# Design review: an antibody Fv against a phage portal protein

Target, phage portal protein (possibly a single domain): MSAAACILYSDVPERLLISSIRHRDGVTEADLIAFDECPFSGEITETEHGMQIAFPWPRNRTMRHAIGDWLTHHGINFTVVM

Starting Fv: VH: QVQLVQSGAEVKKPGSSVKVSCKASGGTYSNYYISWVRQAPGQGLEWMGWIKLFSGKTNYAQKFQGRVIITADESSNTAYMELNSLKSEDTAVYYCAKLDQLDIRRRGGDGGAAFDIWGQGTMVTVSS VL: DIVLTQTPLSLPVSLGDQASISCRSSQSAVRKGGNTYLHWYLQKPGQSPKLLIYKVSNRYSGVPDRFSGSGSGTDFTLKISRVEAEDLGVYFCSQLGDSRPITFGAGTKLELK

Structure prediction before any mutation:
């Protein structure tokens, strides 16, 4: 079962974008972004509401807390999509 | 850097099943693919399928569709490959390999979609 | 499926020789996004394969500069400028397409004369 923590690209503080690394998933060719100290890369997609970033939302509690805590630490609102 | 450690060698009878484990440890990035590749004695490499960790999405080579099941246990960071209805021609070394991005913090740009890290291999022998 | 044809299947060399290995794909290996996910691996005896070259021409970390990859479309080449003993083994090319399965060439065994 896969779930995602979804954020608006526009909600990402500029300081995180400046130090980020854009890359591509070599399997799907999805547009990815890696942030300093973030446990996962996010997948960038264009939606009707603008650019969105989706991070894994693992079943493993420790890993889930790692991504949730990182988002919360940087003041980034997210929605979990099942 | 990620390391992949596989379960030990197995001897199986025709018609049975085998399940090989691949435990990933180390590294700072974890949304990558684990692929399974086998090599019969003296032969080349044959891709069987992959699983994307944490999403659970899978893709199987047509040759193995219906016989192979690739799963992952998020809590143990372990992928599994189960091959059913074993035949003597399934005798091979089974590798798990990481398929996705190289160390992006130093390189930037696209992940290569190459098998950059391989497990040590698991010999599966199918004989009567 | 994209079939990768490697030539030669066996390449006898003397140490210090230049070696060249061909990988030809049955269809263009260029994906919709313009990338070519054509890679080269070396498998030494008794070992797992190791990545040498990714995306046609990029050397993986720690790979000596005597290894180079080139090509486009359907024709790809791995070159070794001066073969050393540690280079002996079997070389495989591989490709990854959009919705297509990953495929490998049959391998080229680099061996001493």
């Amino acid at each position: 079962m896969s779930a995602a923590a979804c954020i608006l690209y526009s909600d990402v503080p500029e300081r995180l974008l400046i130090s980020s690394i854009r890359h591509r998933d070599g399997v799907t060719e999805a547009d990815l972004i890696a942030f300093d100290e973030c446990p996962f890369s996010g997948e960038i997609t264009e939606t009707e509401h603008g650019m969105q970033i989706a991070f894994p939302w693992p079943r493993n509690r420790t890993m889930r807390h790692a991504i949730g805590d990182w988002l919360t630490h940087h003041g980034i609102n997210f929605t979990v999509v099942m | 850097q990620v390391q992949l450690v596989q379960s030990g060698a197995e001897v199986k009878k025709p018609g049975s099943s085998v399940k090989v484990s691949c435990k990933a440890s180390g590294g700072t990035y974890s949304n990558y693919y684990i692929s399974w590749v086998r090599q019969a004695p003296g032969q080349g490499l044959e891709w069987m399928g992959w699983i994307k960790l944490f999403s659970g999405k899978t893709n199987y080579a047509q040759k193995f569709q219906g016989r192979v099941i690739i799963t992952a246990d998020e809590s143990s960071n372990t992928a599994y490959m189960e091959l059913n209805s074993l035949k003597s021609e399934d005798t091979a070394v089974y590798y798990c390999a990481k398929l996705d991005q190289l160390d992006i913090r130093r390189r930037g740009g696209d992940g290569g979609a190459a098998f950059d890290i391989w497990g040590q291999g698991t010999m599966v022998t199918v004989s009567s | 499926d994209i079939v990768l044809t490697q030539t030669p299947l066996s390449l006898p060399v003397s140490l210090g020789d230049q070696a060249s290995i061909s990988c030809r794909s049955s269809q263009s290996a260029v994906r919709k996004g313009g990338n070519t996910y054509l890679h080269w691996y070396l498998q030494k005896p008794g070992q797992s394969p190791k990545l040498l070259i990714y995306k046609v021409s990029n050397r993986y970390s720690g790979v000596p500069d005597r290894f180079s990859g080139s090509g486009s479309g359907t024709d790809f080449t791995l070159k070794i400028s001066r073969v050393e003993a540690e280079d002996l083994g079997v070389y495989f090319c591989s490709q990854l397409g959009d919705s297509r399965p990953i495929t490998f060439g049959a391998g080229t065994k680099l061996e001493l004369k």

The site covered the target's strand and loop from I21 to E29, and a largely nonpolar patch including F40, P56, P58 and M63. Numbering runs sequentially along each chain. Every structure and effect here came from computational prediction, and none was measured. The starting Fv was the first baseline.

## Design 1: heavy Y33I, G109Y, G111Q

The heavy substitutions were Y to I at position 33, G to Y at 109 and G to Q at 111. Y33 had hydrogen-bonded to target D25 and packed against D25 and V27, while the glycines made backbone hydrogen bonds with target R22 and R24. Predicted binding was much looser, with no reliable pose. Isoleucine lacks the hydroxyl, and larger residues may have strained the glycine-rich loop.

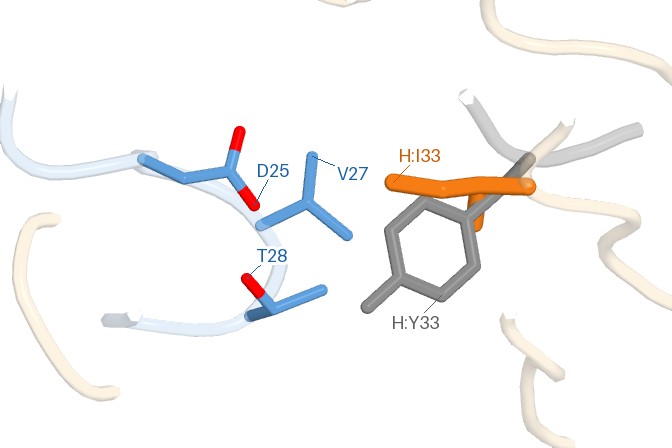
Heavy Y to I at 33, old side chain gray and new orange, with target D25, V27 and T28 in blue. Only one of the repeated predictions is pictured each time, with dashes for its possible hydrogen bonds; a bond that most other predictions lack is treated as absent in the text.

## Design 2: heavy F54L, light L96E

Heavy F to L at position 54 replaced a ring lying against target F40, P58 and M63; light L to E at 96 replaced a contact with target V27. Predicted affinity went down sharply, and the pose was uncertain. Less nonpolar surface, or a charge beside valine, could have been responsible.

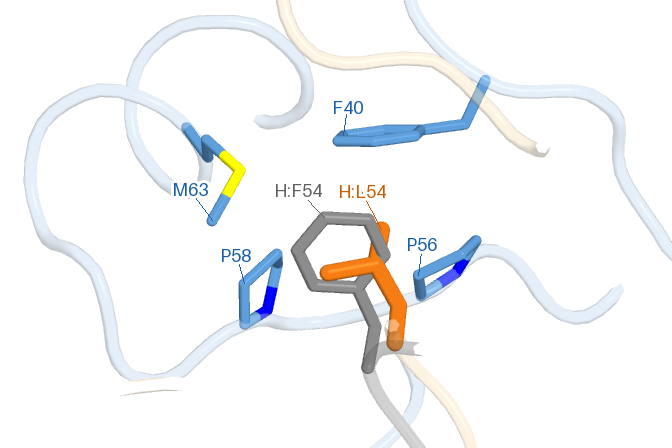
Heavy F to L at 54, with target F40, P56, P58 and M63.

## Design 3: heavy Y33V, light G33K

Heavy Y to V at position 33 accompanied light G to K at 33. The tyrosine had engaged target D25 and V27; the glycine only grazed target E29. The pair was strongly detrimental in the model, which found no dependable pose. Valine was perhaps too short, and cannot hydrogen-bond to aspartate through its side chain.

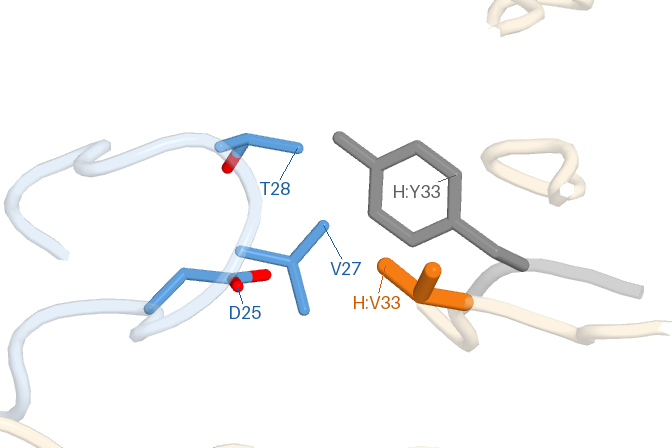
Heavy Y to V at 33, with target D25, V27 and T28.

## Design 4: heavy F54V, light N35P

Heavy F to V at position 54 altered the contact with the target's F40 patch, and light N to P at 35 replaced a hydrogen-bond partner of target E29. Computed affinity fell steeply, leaving the placement unresolved. Valine probably covered less of the patch, and proline may have bent CDR-L1.

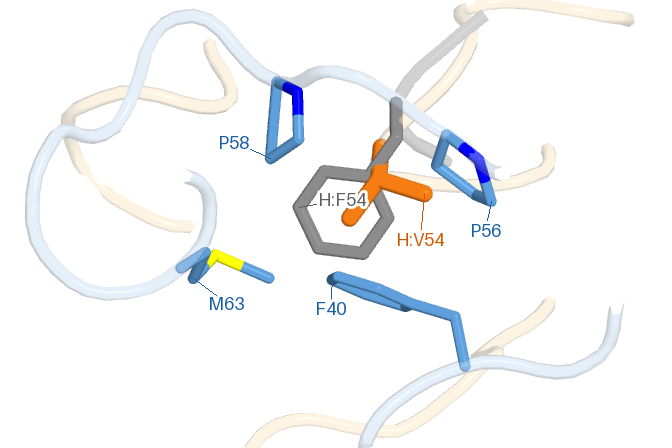
Heavy F to V at 54, with target F40, P56, P58 and M63.

## Design 5: heavy Y33N, light Y37N

Y to N was introduced at heavy position 33, which contacted target D25 and V27, and at light 37, which lay against target G26 and E29 and hydrogen-bonded to the latter. The variant was predicted to bind far worse than the baseline, without a trustworthy pose. Asparagine can donate hydrogen bonds but lacks tyrosine's reach and flat face.

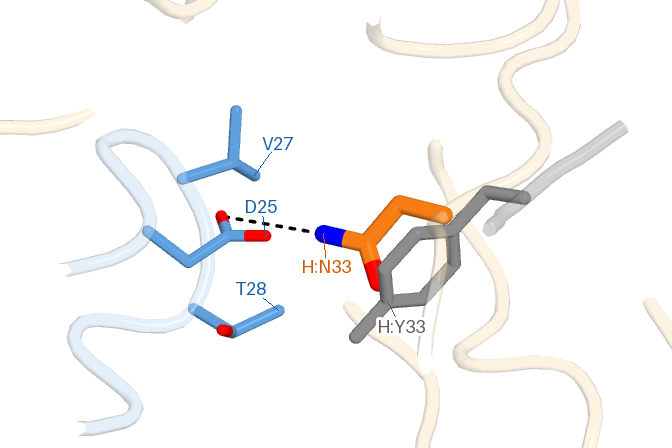
Heavy Y to N at 33, with target D25, V27 and T28.

## Design 6: heavy I104F, light Y37P

Heavy I to F at position 104 changed a contact with target H23 and A34, and light Y to P at 37 changed one with target G26 and E29. Predicted binding was about steady, so the baseline stayed.

Heavy F104 kept both partners, whereas light P37 had no lasting contact. Heavy Q101 gained packing with target D25, and light K32 with E29. These perhaps offset the losses, which included heavy N31's hydrogen bond to target S41 and heavy D110's salt bridge to R24. Light Y37 appeared dispensable in this combination.

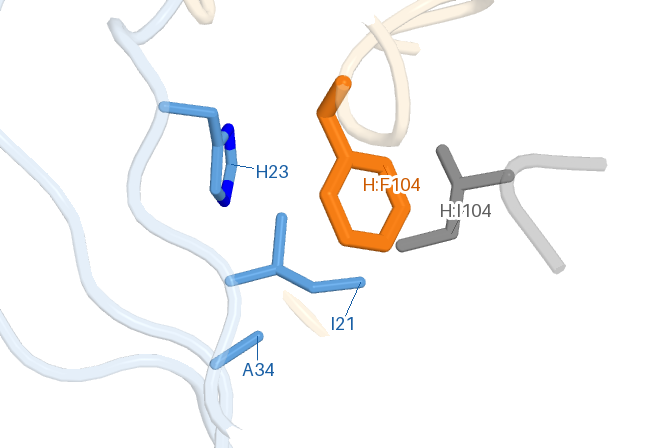
Heavy I to F at 104, the old binder overlaid on the new pose, with target I21, H23 and A34.

## Design 7: heavy R105Y, light R31E, Y37F

Heavy R to Y at position 105, which skimmed target I21, came with light R to E at 31 and Y to F at 37. Both light residues had bonded to target E29, R31 through a salt bridge; R31 also hydrogen-bonded to the target backbone at G26 and V27. Modelled affinity dropped greatly, and no clear pose emerged. Charge reversal beside target E29, already near light D98, was a plausible cause.

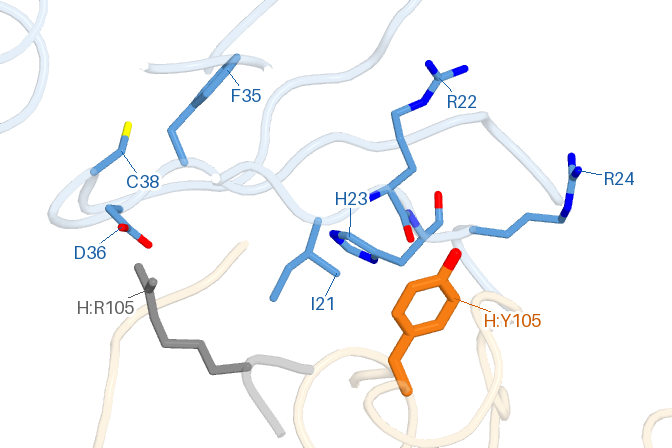
Heavy R to Y at 105, overlaid on the earlier pose, with target I21, R22, H23 and R24.

## Design 8: heavy Y33D, D110S

Heavy Y to D at position 33 changed the partner of target D25 and V27, and heavy D to S at 110 changed the salt-bridge partner of target R24. The prediction rated this detrimental, with an unsettled pose. The new aspartate may have repelled target D25, and serine could not pair charges with R24.

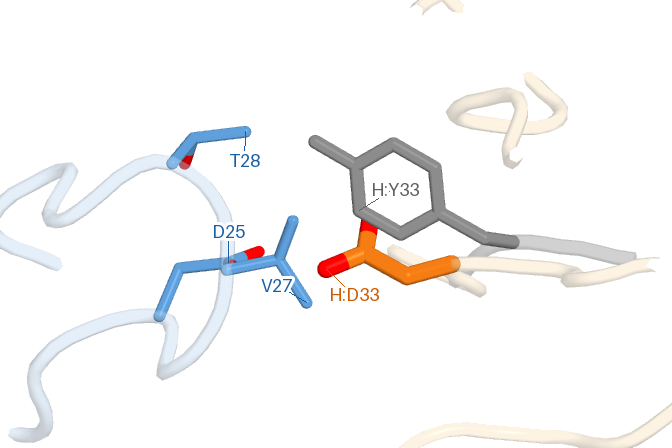
Heavy Y to D at 33, with target D25, V27 and T28.

## Design 9: heavy D110Y, light R31Y

Heavy D to Y at position 110 and light R to Y at 31 replaced the residues salt-bridged to target R24 and E29, respectively. Expected affinity fell, and the pose was unreliable. Neutral rings probably substituted poorly for complementary charges.

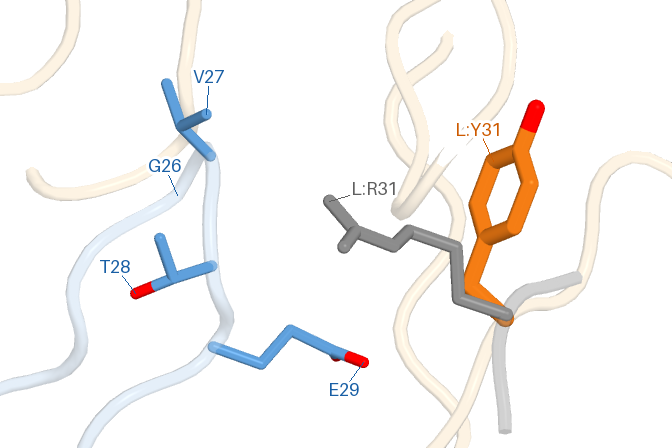
Light R to Y at 31, overlaid on the earlier pose, with target G26, V27, T28 and E29.

## Design 10: heavy Y33K, K52R

Heavy Y to K at position 33 and K to R at 52 changed the residues holding target D25 by a hydrogen bond and a salt bridge. The model had this variant binding much worse than the baseline and could not place it firmly. Positive charge evidently was not enough, perhaps because target V27 also needed the ring.

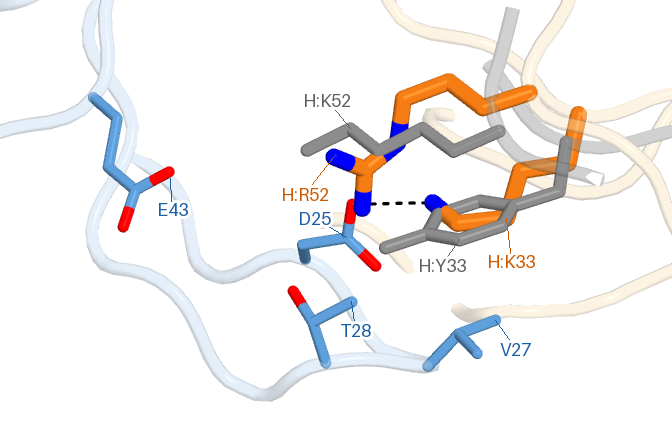
Heavy Y to K at 33 and K to R at 52, with target D25, V27, T28 and E43.

## Design 11: heavy Y33T, light Y37P

Heavy Y to T at position 33 and light Y to P at 37 replaced the rings contacting target D25 and V27, and G26 and E29, respectively. Computed binding was far looser, with no convincing pose. Since design 6 had tolerated light P37, suspicion fell on threonine, whose hydroxyl sits much nearer the backbone than tyrosine's.

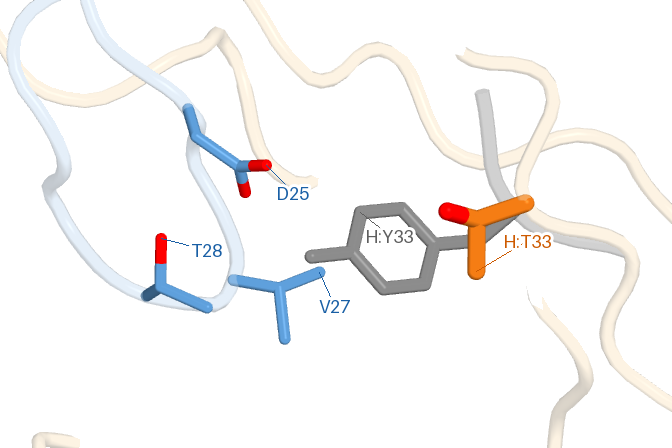
Heavy Y to T at 33, overlaid on the earlier pose, with target D25, V27 and T28.

## Design 12: heavy L99P, light G97S

Heavy L to P at position 99 replaced a contact with target V27; light G to S at 97 changed a residue with no consistent contact. Predicted affinity went down heavily, and the pose was indeterminate. Either substitution might have distorted its CDR3 backbone.

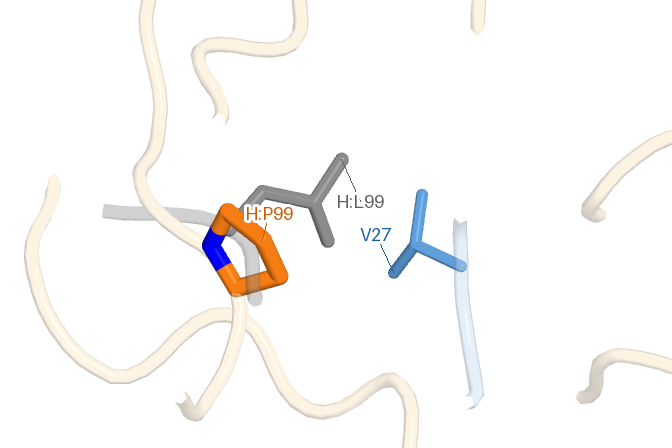
Heavy L to P at 99, with target V27.

## Design 13: light G33K, L38F

Light G to K at position 33, where glycine grazed target E29, was paired with light L to F at 38, which made no regular target contact. The pair was predicted to be beneficial and became the baseline.

Light K33 packed against target E29 and hydrogen-bonded to its backbone, while F38 stayed off the target. Heavy S30 gained a backbone hydrogen bond with target P39, although heavy L99 and D110 lost packing with V27 and R24. Lysine plausibly suited this acidic edge, which also pointed to heavy V33 as design 3's problem.

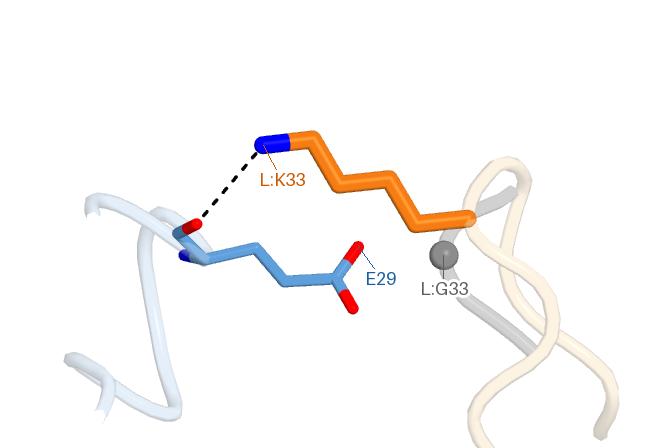
Light G to K at 33, with target E29.

## Design 14: heavy Y29R, F54W, A113H

The heavy substitutions were Y to R at position 29, F to W at 54 and A to H at 113. The old residues had touched, respectively, target H23 and P39 to S41; F40, P58 and M63; and G26. Modelled affinity fell sharply.

Heavy W54 kept its partners and H113 added contacts with target R24 and D25, but heavy R29 retained only P39. Heavy E74 also lost its hydrogen bond to target N60. Losing tyrosine's broad packing seemed the likeliest cause.

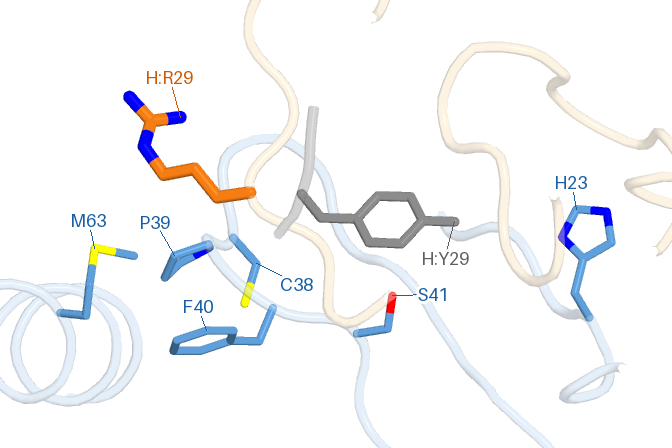
Heavy Y to R at 29, with target H23, P39, F40 and S41.

## Design 15: heavy S30N, light R100G

Heavy S to N at position 30, whose backbone bonded to target P39, came with light R to G at 100, which had no stable contact. This variant was predicted to bind far better than the baseline and replaced it.

Heavy N30 kept the backbone bond, added a side-chain hydrogen bond to the target's P39 backbone, and packed against F40 and M63. Light G100 brushed target V27, and heavy F54 reached P56. The amide's reach probably helped, though removing arginine's bulk may also have mattered.

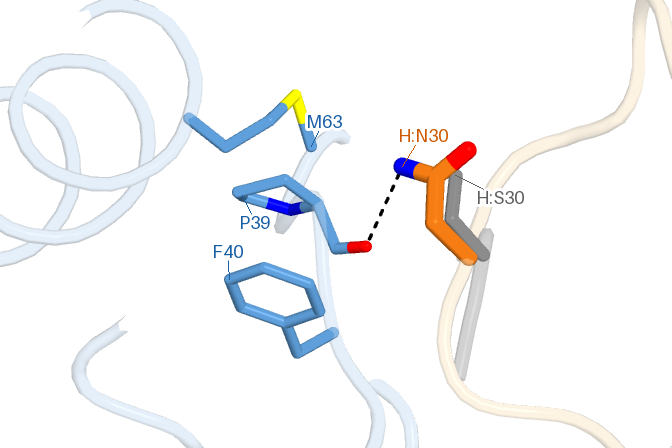
Heavy S to N at 30, with target P39, F40 and M63.

## Design 16: heavy Y33W, G109S, G111R

Heavy Y to W at position 33, the partner of target D25 and V27, came with heavy G to S at 109 and G to R at 111. Both glycines now lay only lightly against the target around R24. Predicted binding was much looser, with no secure pose. Tryptophan may have fitted tyrosine's space poorly, or arginine may have repelled target R24.

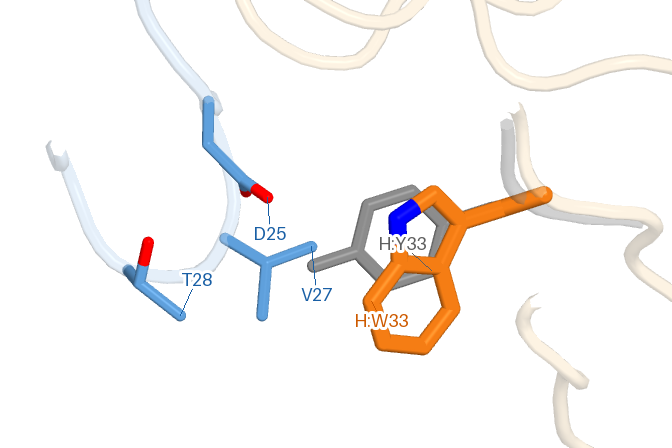
Heavy Y to W at 33, overlaid on the earlier pose, with target D25, V27 and T28.

## Design 17: heavy T28S, S55G

Heavy T to S at position 28 and S to G at 55 trimmed residues in marginal contact with target C38 and P39, and with S2, respectively. Computed affinity went down steeply.

Heavy S28 still skimmed target P39, while G55 lost contact. Heavy K52 lost its salt bridge to target D25, and heavy N30 and N31 their packing with M63 and P56. The original residues may have helped shape their loops.

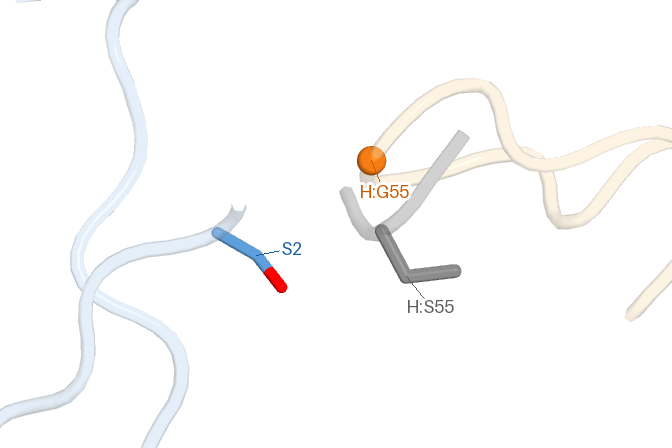
Heavy S to G at 55, with target S2.

## Design 18: heavy L53R, L102G, light P101V

Heavy L to R at position 53 and L to G at 102 accompanied light P to V at 101. Only heavy L102 had a steady contact, against target H23. The model found the set beneficial, and it was kept.

Heavy G102 grazed target I21 to H23; the other new residues made no lasting contact. Heavy Y29 gained a hydrogen bond to target H23, heavy Q101 packed against H23 while losing a backbone bond to it, and heavy E74 packed against target N60. Heavy N30 lost target M63, and light N35 its bond to E29. Removing leucine may have let neighbours settle around H23, though no substitution was tested alone.

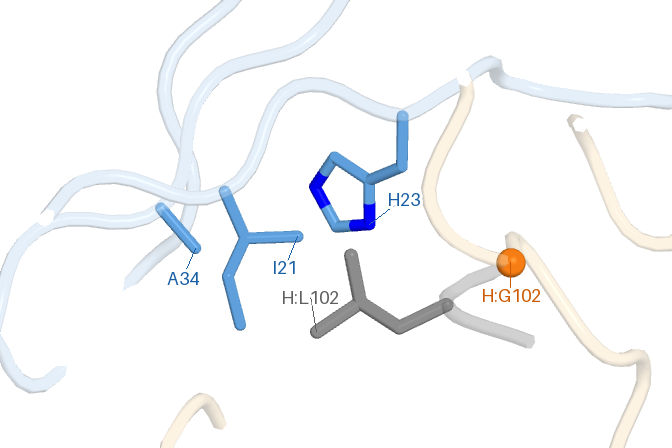
Heavy L to G at 102, with target I21, H23 and A34.

## The resulting Fv

Design 18 was the best overall, carrying the substitutions from designs 13, 15 and 18. It was predicted to bind far better than the start, with a confidently modelled interface.

Final Fv: VH: QVQLVQSGAEVKKPGSSVKVSCKASGGTYNNYYISWVRQAPGQGLEWMGWIKRFSGKTNYAQKFQGRVIITADESSNTAYMELNSLKSEDTAVYYCAKLDQGDIRRRGGDGGAAFDIWGQGTMVTVSS VL: DIVLTQTPLSLPVSLGDQASISCRSSQSAVRKKGNTYFHWYLQKPGQSPKLLIYKVSNRYSGVPDRFSGSGSGTDFTLKISRVEAEDLGVYFCSQLGDSGVITFGAGTKLELK

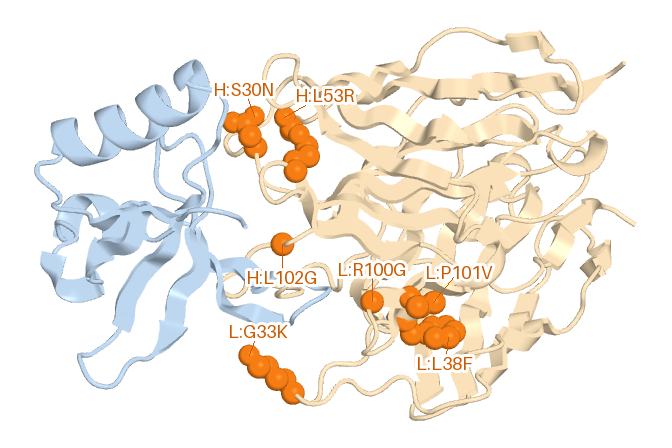
The final complex, target pale blue and binder pale orange, with side chains changed from the start as orange spheres.

## What the predictions favored

The target's D25 to E29 stretch favored tyrosine at heavy 33, combining a hydrogen bond with packing, beside heavy W50 and K52. Every design replacing that tyrosine fared worse, although each carried other substitutions. Target E29 favored basic partners at light 31 and 33, and target R24 paired with aspartate at heavy 110.

Around target F40, the predictions favored aromatic rings at heavy 29 and 54 and asparagine at heavy 30. Along target S20 to R24, the best design used hydrogen bonds from heavy Q101, I104 and R105, with glycine at 102.

They argued against acids facing target D25 or E29, smaller side chains at heavy 54, replacing the heavy glycines at 109 and 111, and trimming heavy T28 and S55 together.